# A nanobody against a bacterial cyclic phosphodiesterase-like protein

The starting design is a 119-residue nanobody that sits across a helix and a neighbouring strand of a bacterial cyclic phosphodiesterase-like protein. Nothing here was measured: structures and outcomes alike are computed predictions.

Target: MTKETYSIWLQNSVHNKKIYDLIKRYASEENKDFFSPHVTLVSNINSEEKALKILQKLSDNKSSVIFDKVSTGDTYFQKLYLESSDNTYFFECVSKIEGWPSLWVPHLSLSYGDELPKSFDLGELNELIPITISFDTLSLYKTGPKVSEWKEITTLRLN

Starting design: QVQLVESGGGLVQPGGSLRLSCAASGSTSGIVVIGWYRQAPGEQRESVASMILGTYIDYADSVKGRFTISRDNAKNTVALQMNSLKPEDTAVYYCHALDRSGGFLDAYWGQGTQVTVSS

A model of the two together, with the target as the first chain:
């Protein structure tokens, strides 16, 4: 089993209703746990101290991002998600962190699992995009292999 | 609410030493990060030294080996011992804290204290 680690997420104090309802619907239909809408900025952090150190170095500006692409992937935690054609904001957020992978692609997950959700319909999702998501918080989470055990530790409001 | 008050700034020659102190008061039990930032004229504010969750210490590369952050035996104070000072250390030094209260981190800043390293 994967060890529990810390992650830092961009989030919303007021969630986009369409995104929130969609994540909730897929989770409910698949009999899986709901997860809060987010974009992961940093993951696999091995201590709370290190997570707080990293959080101090992240850009603290809020912004809105247009997600305009529906994507699917091969892994449990990157299965069905939205992407943006303009990731400048996300790269600026992490610009002061040493060793950031150059090929990182920010994404907003809609569903996790070994398979796509049964009600997945590309036509439905293409009518959803382009969609503007406002990010105004950085959240520190303790995460592990079970979504039901994910725990928000604290949240920093962005400027 | 947390209040932060710095002291110990001043004028010093290159190679000299100063000790800054930050007194924290108010509801301080939620502080998870406390430390020092500095801002030189025309520059962005930068982290200098931090004490995280009471035990983890982080320094900017430019000050490692010269500066030491510590808790003063005086109650609720954090000190920055600055040795081998250089002209490029000239800045306003700010005490900074992150307080975890009510599920959120709130940032607090002191008023700043000037450090000038000049012959």
């Amino acid at each position: 089993m994967t060890k529990e680690t810390y992650s830092i997420w961009l989030q919303n104090s007021v969630h986009n209703k369409k995104i929130y309802d969609l994540i909730k619907r897929y989770a409910s239909e698949e009999n899986k746990d709901f997860f809060s809408p987010h974009v992961t900025l940093v993951s696999n952090i091995n201590s709370e101290e290190k997570a707080l150190k990293i959080l101090q170095k992240l850009s603290d500006n809020k912004s809105s991002v247009i997600f305009d692409k529906v994507s699917t992937g091969d892994t449990y935690f990157q299965k069905l998600y939205l992407e943006s054609s303009d990731n400048t904001y996300f790269f600026e957020c992490v610009s002061k962190i040493e060793g950031w992978p150059s090929l990182w692609v920010p994404h907003l997950s809609l569903s996790y699992g070994d398979e796509l959700p049964k009600s997945f319909d590309l036509g439905e999702l293409n009518e959803l995009i382009p969609i503007t998501i406002s990010f105004d918080t950085l959240s520190l989470y303790k995460t592990g292999p079970k979504v039901s055990e994910w725990k928000e530790i604290t949240t920093l409001r962005l400027n | 609410q947390v209040q932060l008050v710095e002291s110990g700034g001043g004028l010093v020659q290159p190679g000299g030493s100063l000790r800054l102190s930050c007194a924290a008061s108010g509801s301080t039990s939620g502080i998870v990060v406390i430390g020092w930032y500095r801002q030189a004229p025309g520059e962005q504010r930068e982290s200098v030294a931090s004490m995280i969750l009471g035990t983890y210490i982080d320094y900017a590369d430019s000050v490692k080996g010269r500066f030491t952050i510590s808790r003063d035996n005086a109650k609720n104070t954090v000190a920055l011992q600055m040795n081998s000072l250089k002209p490029e250390d000239t800045a306003v030094y700010y005490c900074h804290a992150l307080d975890r209260s009510g599920g959120f981190l709130d940032a607090y800043w002191g008023q700043g204290t000037q450090v000038t390293v000049s012959s």

Numbering runs sequentially along each chain and follows no antibody scheme. CDR1 and CDR2 cover the target helix from Glu48 to Gln56. CDR3 follows the target strand, making backbone hydrogen bonds with its Thr155 and a salt bridge with its Arg157.

## The helix face and the adjoining strand

In the first trial, Ile52His + Leu105Trp, predicted binding is far weaker than in the starting design. The binder's Ile52 rests against target Glu49, Leu52 and Lys53, while its Leu105 fits among target Leu55, Thr154 and Leu156. The variant has no reliable placement. A polar ring and a bulky one may fit these sites poorly, but their effects cannot be separated.

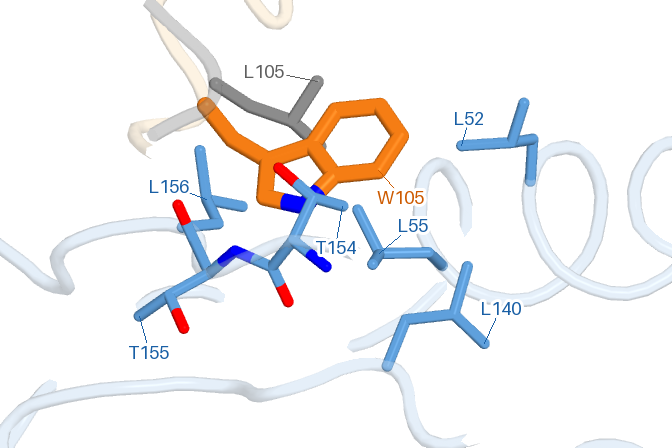
Leu105Trp overlaid on the earlier pose, with the old side chain gray, the new one orange and target residues, including Leu55, Thr154 and Leu156, blue. Only one of the repeated predictions is pictured each time, with dashes for its possible hydrogen bonds; a bond that most other predictions lack is treated as absent in the text.

Leu53Arg + Tyr56Leu likely favors complex formation. The binder's Leu53 lay against target Glu48, Glu49 and Leu52; arginine now forms a salt bridge with Glu48 and still touches Glu49. Its Leu56 covers target Glu49 and Lys53, as tyrosine did. A positive charge beside two glutamates is a plausible source of the gain, though the smaller leucine may also help. Both substitutions carry forward.

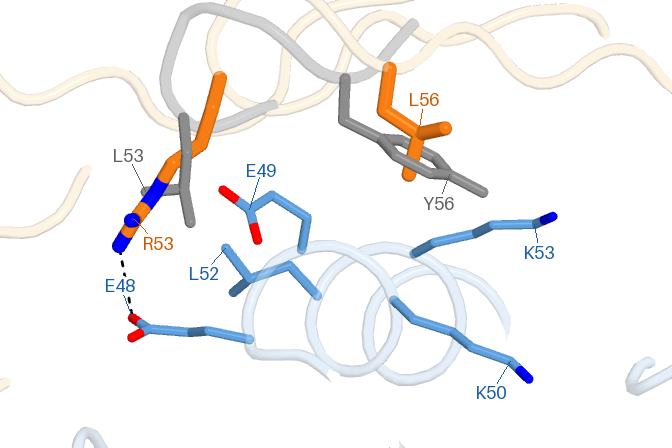
Leu53Arg + Tyr56Leu beside target Glu48, Glu49, Leu52 and Lys53.

As a variant of the best design so far, Ser50Leu + Arg100Trp is predicted to be a far weaker binder. The binder's Ser50 hydrogen-bonds to target Gln56, and its Arg100 engages target Glu48 and the backbone of Ile153. No convincing complex emerges with the replacements, perhaps because hydrophobic bulk suits these polar surroundings poorly.

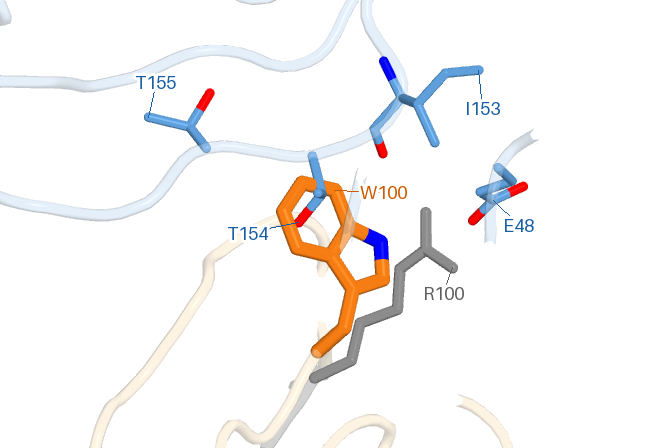
Arg100Trp overlaid on the earlier pose, near target Glu48, Ile153 and Thr154.

With Val32Leu + Leu56Met, the binder is expected to hold the target about as firmly. Its Leu32 touches target Leu52 just as valine did, while its Met56 keeps target Glu49 and trades Lys53 for Lys50. Some contacts elsewhere lapse, including the salt bridge from binder Arg100 to target Glu48, at no evident cost. Neither substitution is kept.

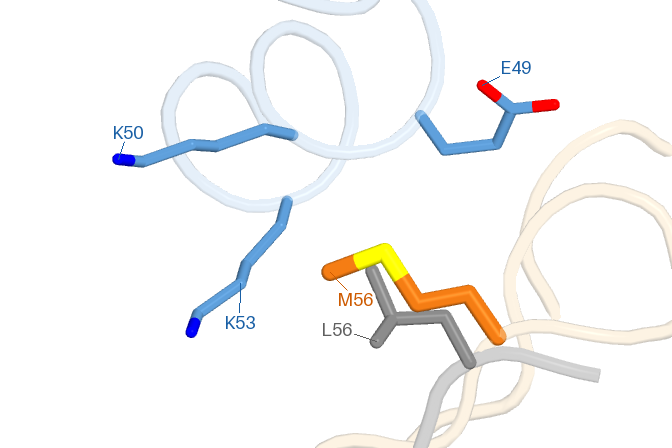
Leu56Met beside target Glu49, Lys50 and Lys53.

## CDR3 along the target strand

With Ile52Lys + Leu105Phe, the predicted affinity falls sharply. The binder's Ile52 and Leu105 pack against helix and strand, and the variant cannot be placed with confidence. Lysine would bring a like charge toward target Lys53, and phenylalanine may crowd target Leu55 and Leu156. Either could be responsible.

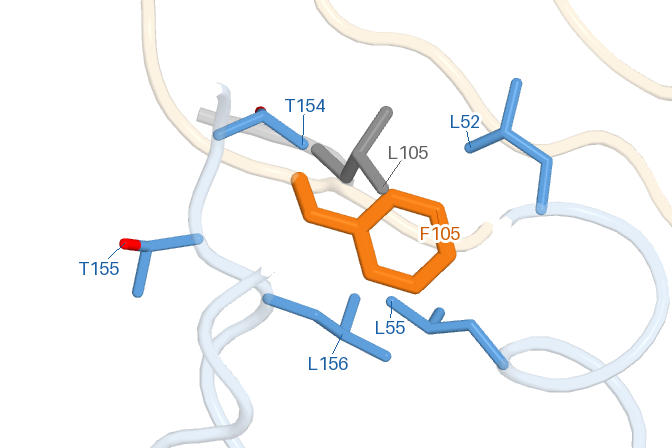
Leu105Phe overlaid on the earlier pose, among target Leu52, Leu55, Thr154 and Leu156.

Phe104Trp + Leu105Ser likely disfavors complex formation, and by a wide margin. The binder's Phe104 lies on target Thr155 and Arg157, and the backbone of its Leu105 pairs with that same threonine. The new contacts are too uncertain to read. Serine would leave the leucine's hydrophobic site underfilled, although the larger ring next door may contribute.

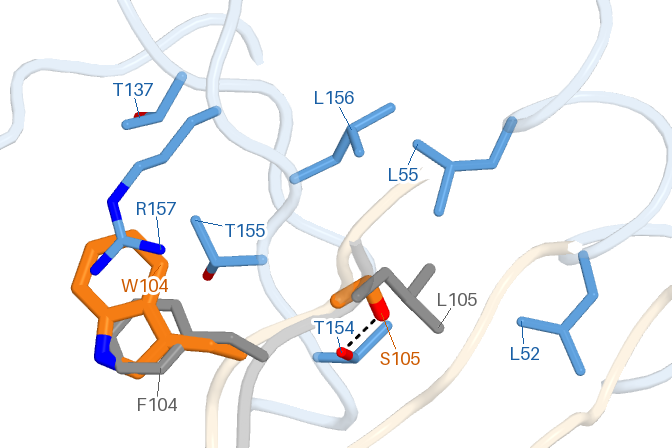
Phe104Trp + Leu105Ser with target Leu55, Thr155, Leu156 and Arg157.

In the Ile52Glu + Leu105Tyr variant, modelled binding is far weaker than in the best design so far. Again no dependable pose replaces the original packing. Glutamate would sit near target Glu49, and tyrosine would push a hydroxyl toward the target's leucines. Both binder positions seem to prefer aliphatic side chains, but neither has been changed alone.

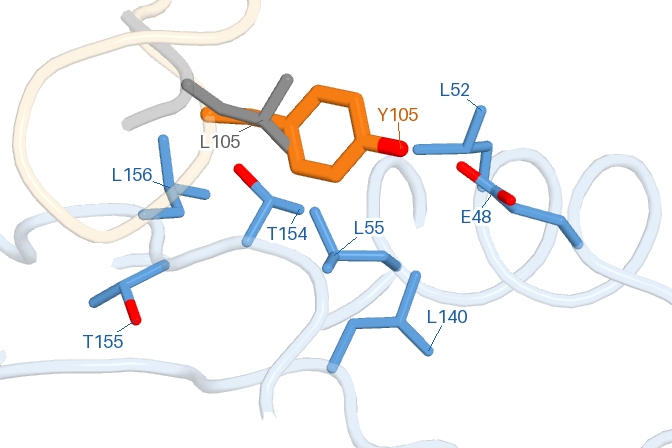
Leu105Tyr overlaid on the earlier pose, among target Leu52, Leu55, Leu140 and Leu156.

His96Arg + Gly103Arg is predicted to be a stronger binder. The binder's His96 had no steady partner, whereas Arg96 reaches the backbone of target Gln56. Its Arg103 preserves glycine's backbone hydrogen bonds to target Thr154 and Thr155 and adds a salt bridge with Glu152. The long side chains appear to extend the interface without disturbing the strand pairing, and both carry forward.

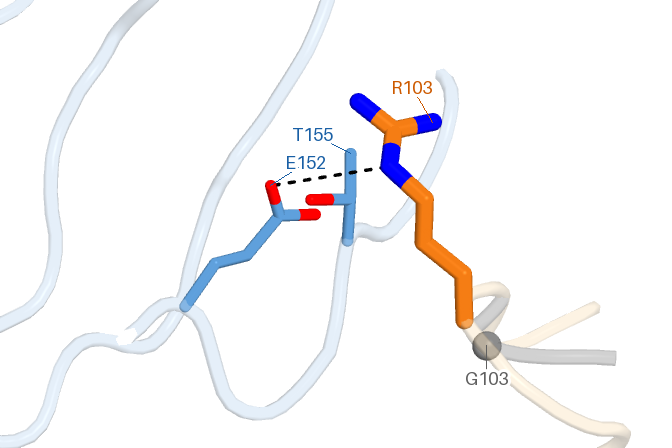
Gly103Arg beside target Glu152 and Thr155.

## The charged residues of the helix

With Arg53His + Asp58Asn, the binder is expected to hold the target far less firmly. Its Arg53 paired with target Glu48, and its Asp58 with target Lys53 and Lys57. Histidine only grazes target Glu49 and Leu52, and asparagine rests on Lys53 without a charge to offer. Losing salt bridges at both ends of this helical patch probably explains the drop.

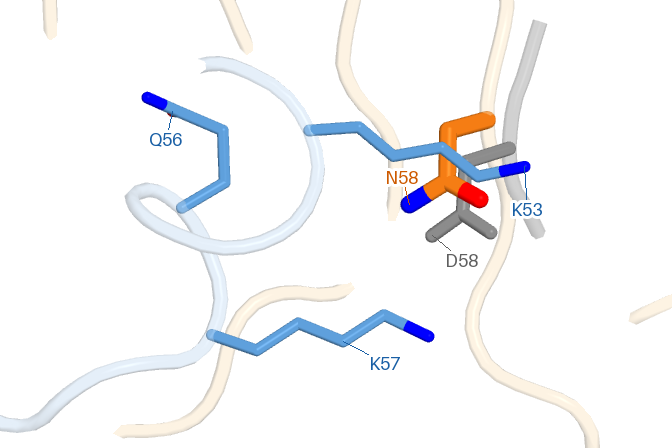
Asp58Asn near target Lys53, Gln56 and Lys57.

With Arg53Leu + Asp58Phe, the computed affinity falls steeply. Both new side chains find contacts, leucine with target Glu49 and Leu52 and phenylalanine with target Lys53 and Lys57, but the salt bridges are gone. Together with the previous trial, this suggests that packing cannot replace charge pairing here, without showing which position matters more.

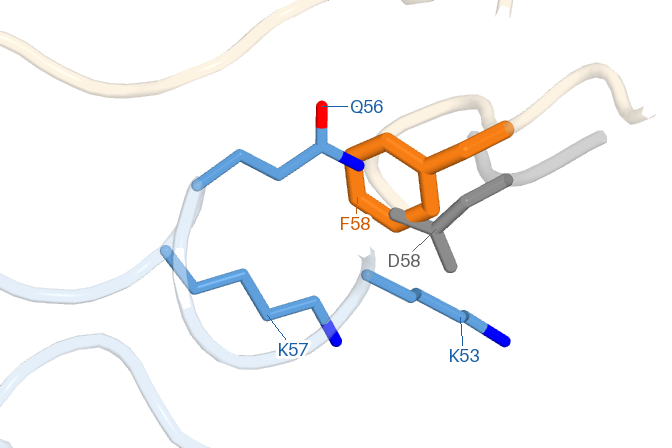
Asp58Phe near target Lys53, Gln56 and Lys57.

## Around target Gln56

In the Val33His + Ser101Glu variant, predicted binding is stronger than in the best design so far. The binder's His33 lies against target Gln56, as valine did, and its position 101 has no steady contact before or after. Elsewhere, binder Ile52 and Arg96 gain contacts with that glutamine, while binder Ser50 loses its hydrogen bond to it and Asp58 loses its salt bridge to target Lys53. These mixed shifts do not clearly explain the gain. Both substitutions carry forward.

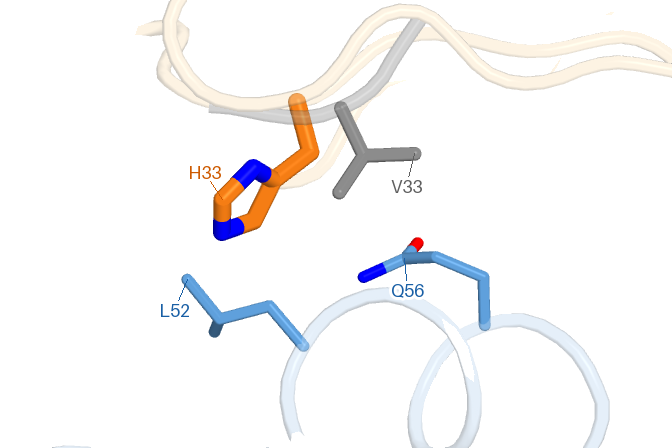
Val33His beside target Leu52 and Gln56.

Ser50Arg + Asp106Thr likely disfavors complex formation strongly. The binder's Ser50 sits against target Gln56, and its Asp106 pairs with target Arg157. The variant finds no well-defined position. Arginine may be too large for the serine's place, as leucine may have been, and threonine cannot supply the salt bridge.

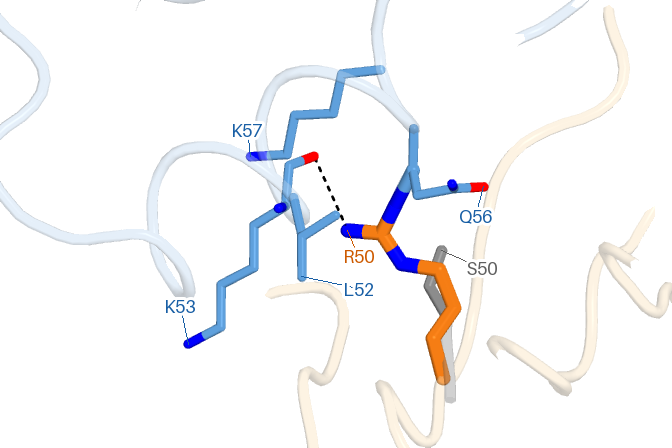
Ser50Arg with target Leu52, Lys53, Gln56 and Lys57.

As a variant of the best design so far, His33Val + Phe104Tyr is predicted to be a weaker binder. Valine still touches target Gln56, but the hydrogen bonds around that glutamine rearrange. Tyrosine keeps phenylalanine's contact with target Thr155 and loses the one with Arg157. Either change could account for the decline.

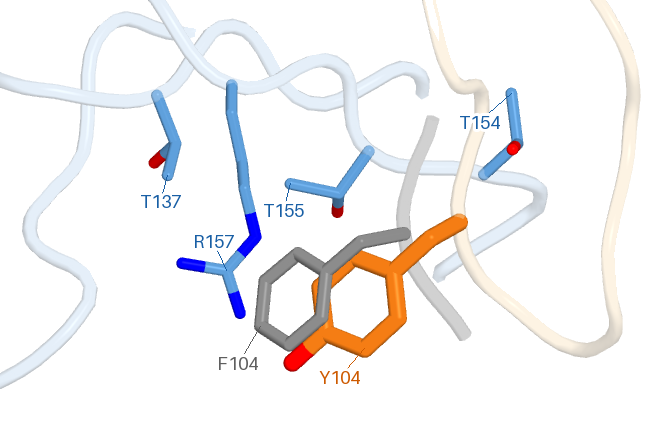
Phe104Tyr near target Thr137, Thr155 and Arg157.

## CDR2 over target Glu49 and Lys53

With Leu56Tyr + Asp58Phe, the binder is expected to grip the target far less firmly. Its Leu56 covers target Glu49 and Lys53, and its Asp58 pairs with target Lys57. The variant yields no trustworthy pose. Two nearby aromatic rings may crowd the helix, and the acidic partner for the lysine is again missing.

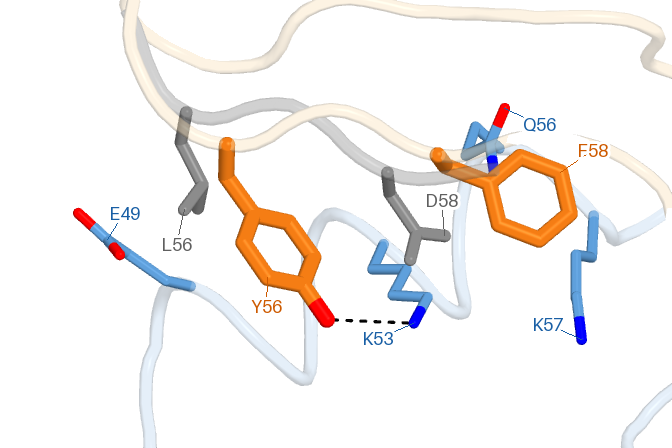
Leu56Tyr + Asp58Phe with target Glu49, Lys53, Gln56 and Lys57.

With Leu56Tyr + Arg100Lys, the predicted affinity falls a long way. The packing of binder Leu56 on the helix gives way to an uncertain placement. Binder Arg100 has no steady target contact by this stage, which casts suspicion on the tyrosine. Yet the starting design accommodated Tyr56, so any penalty would depend on its surroundings, and an indirect role for Arg100 remains possible.

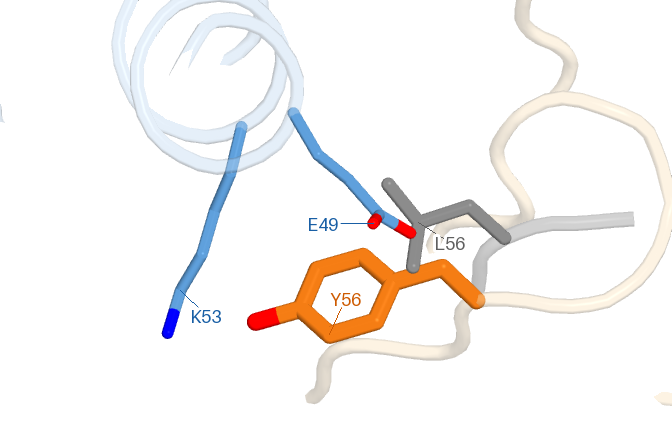
Leu56Tyr beside target Glu49 and Lys53.

## The whole interface

The best design overall carries Val33His + Leu53Arg + Tyr56Leu + His96Arg + Ser101Glu + Gly103Arg. It is predicted to bind far better than the starting design, with a confidently modelled interface.

Final design: QVQLVESGGGLVQPGGSLRLSCAASGSTSGIVHIGWYRQAPGEQRESVASMIRGTLIDYADSVKGRFTISRDNAKNTVALQMNSLKPEDTAVYYCRALDREGRFLDAYWGQGTQVTVSS

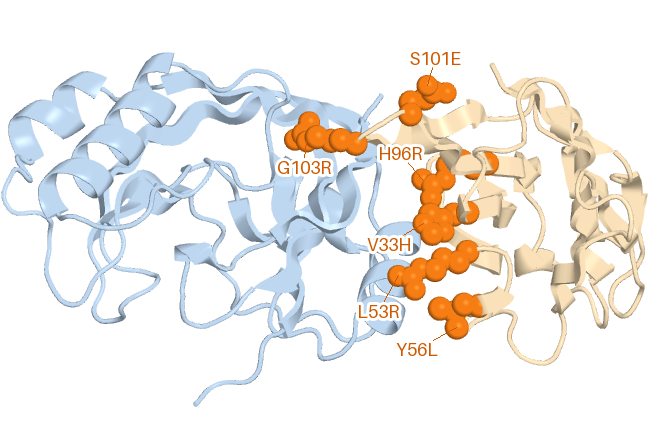
The final complex, with the target pale blue, the binder pale orange and side chains that differ from the start shown as orange spheres.

On the helix, the predictions favor complementary charges around an aliphatic centre: binder Arg53 for target Glu48, binder Asp58 for target Lys57, and the binder's Ile52 and Leu56 between them. Around target Gln56, they favor a binder with His33, a small Ser50 and Arg96, which also pairs with target Asp60 in the final model.

Along the strand, they favor keeping the backbone pairing, with binder Leu105 against target Leu156 and binder Phe104 over target Thr155 and Arg157. The binder's Arg103 and Asp106 flank these, meeting target Glu152 and Arg157 respectively.

On the binder, the predictions argue against polar or charged residues at 52, aromatics or serine at 105, larger side chains at 50, a return to tyrosine at 56, and removing the charges at 53 and 58. Because every trial changes two residues, each single-position preference remains an inference.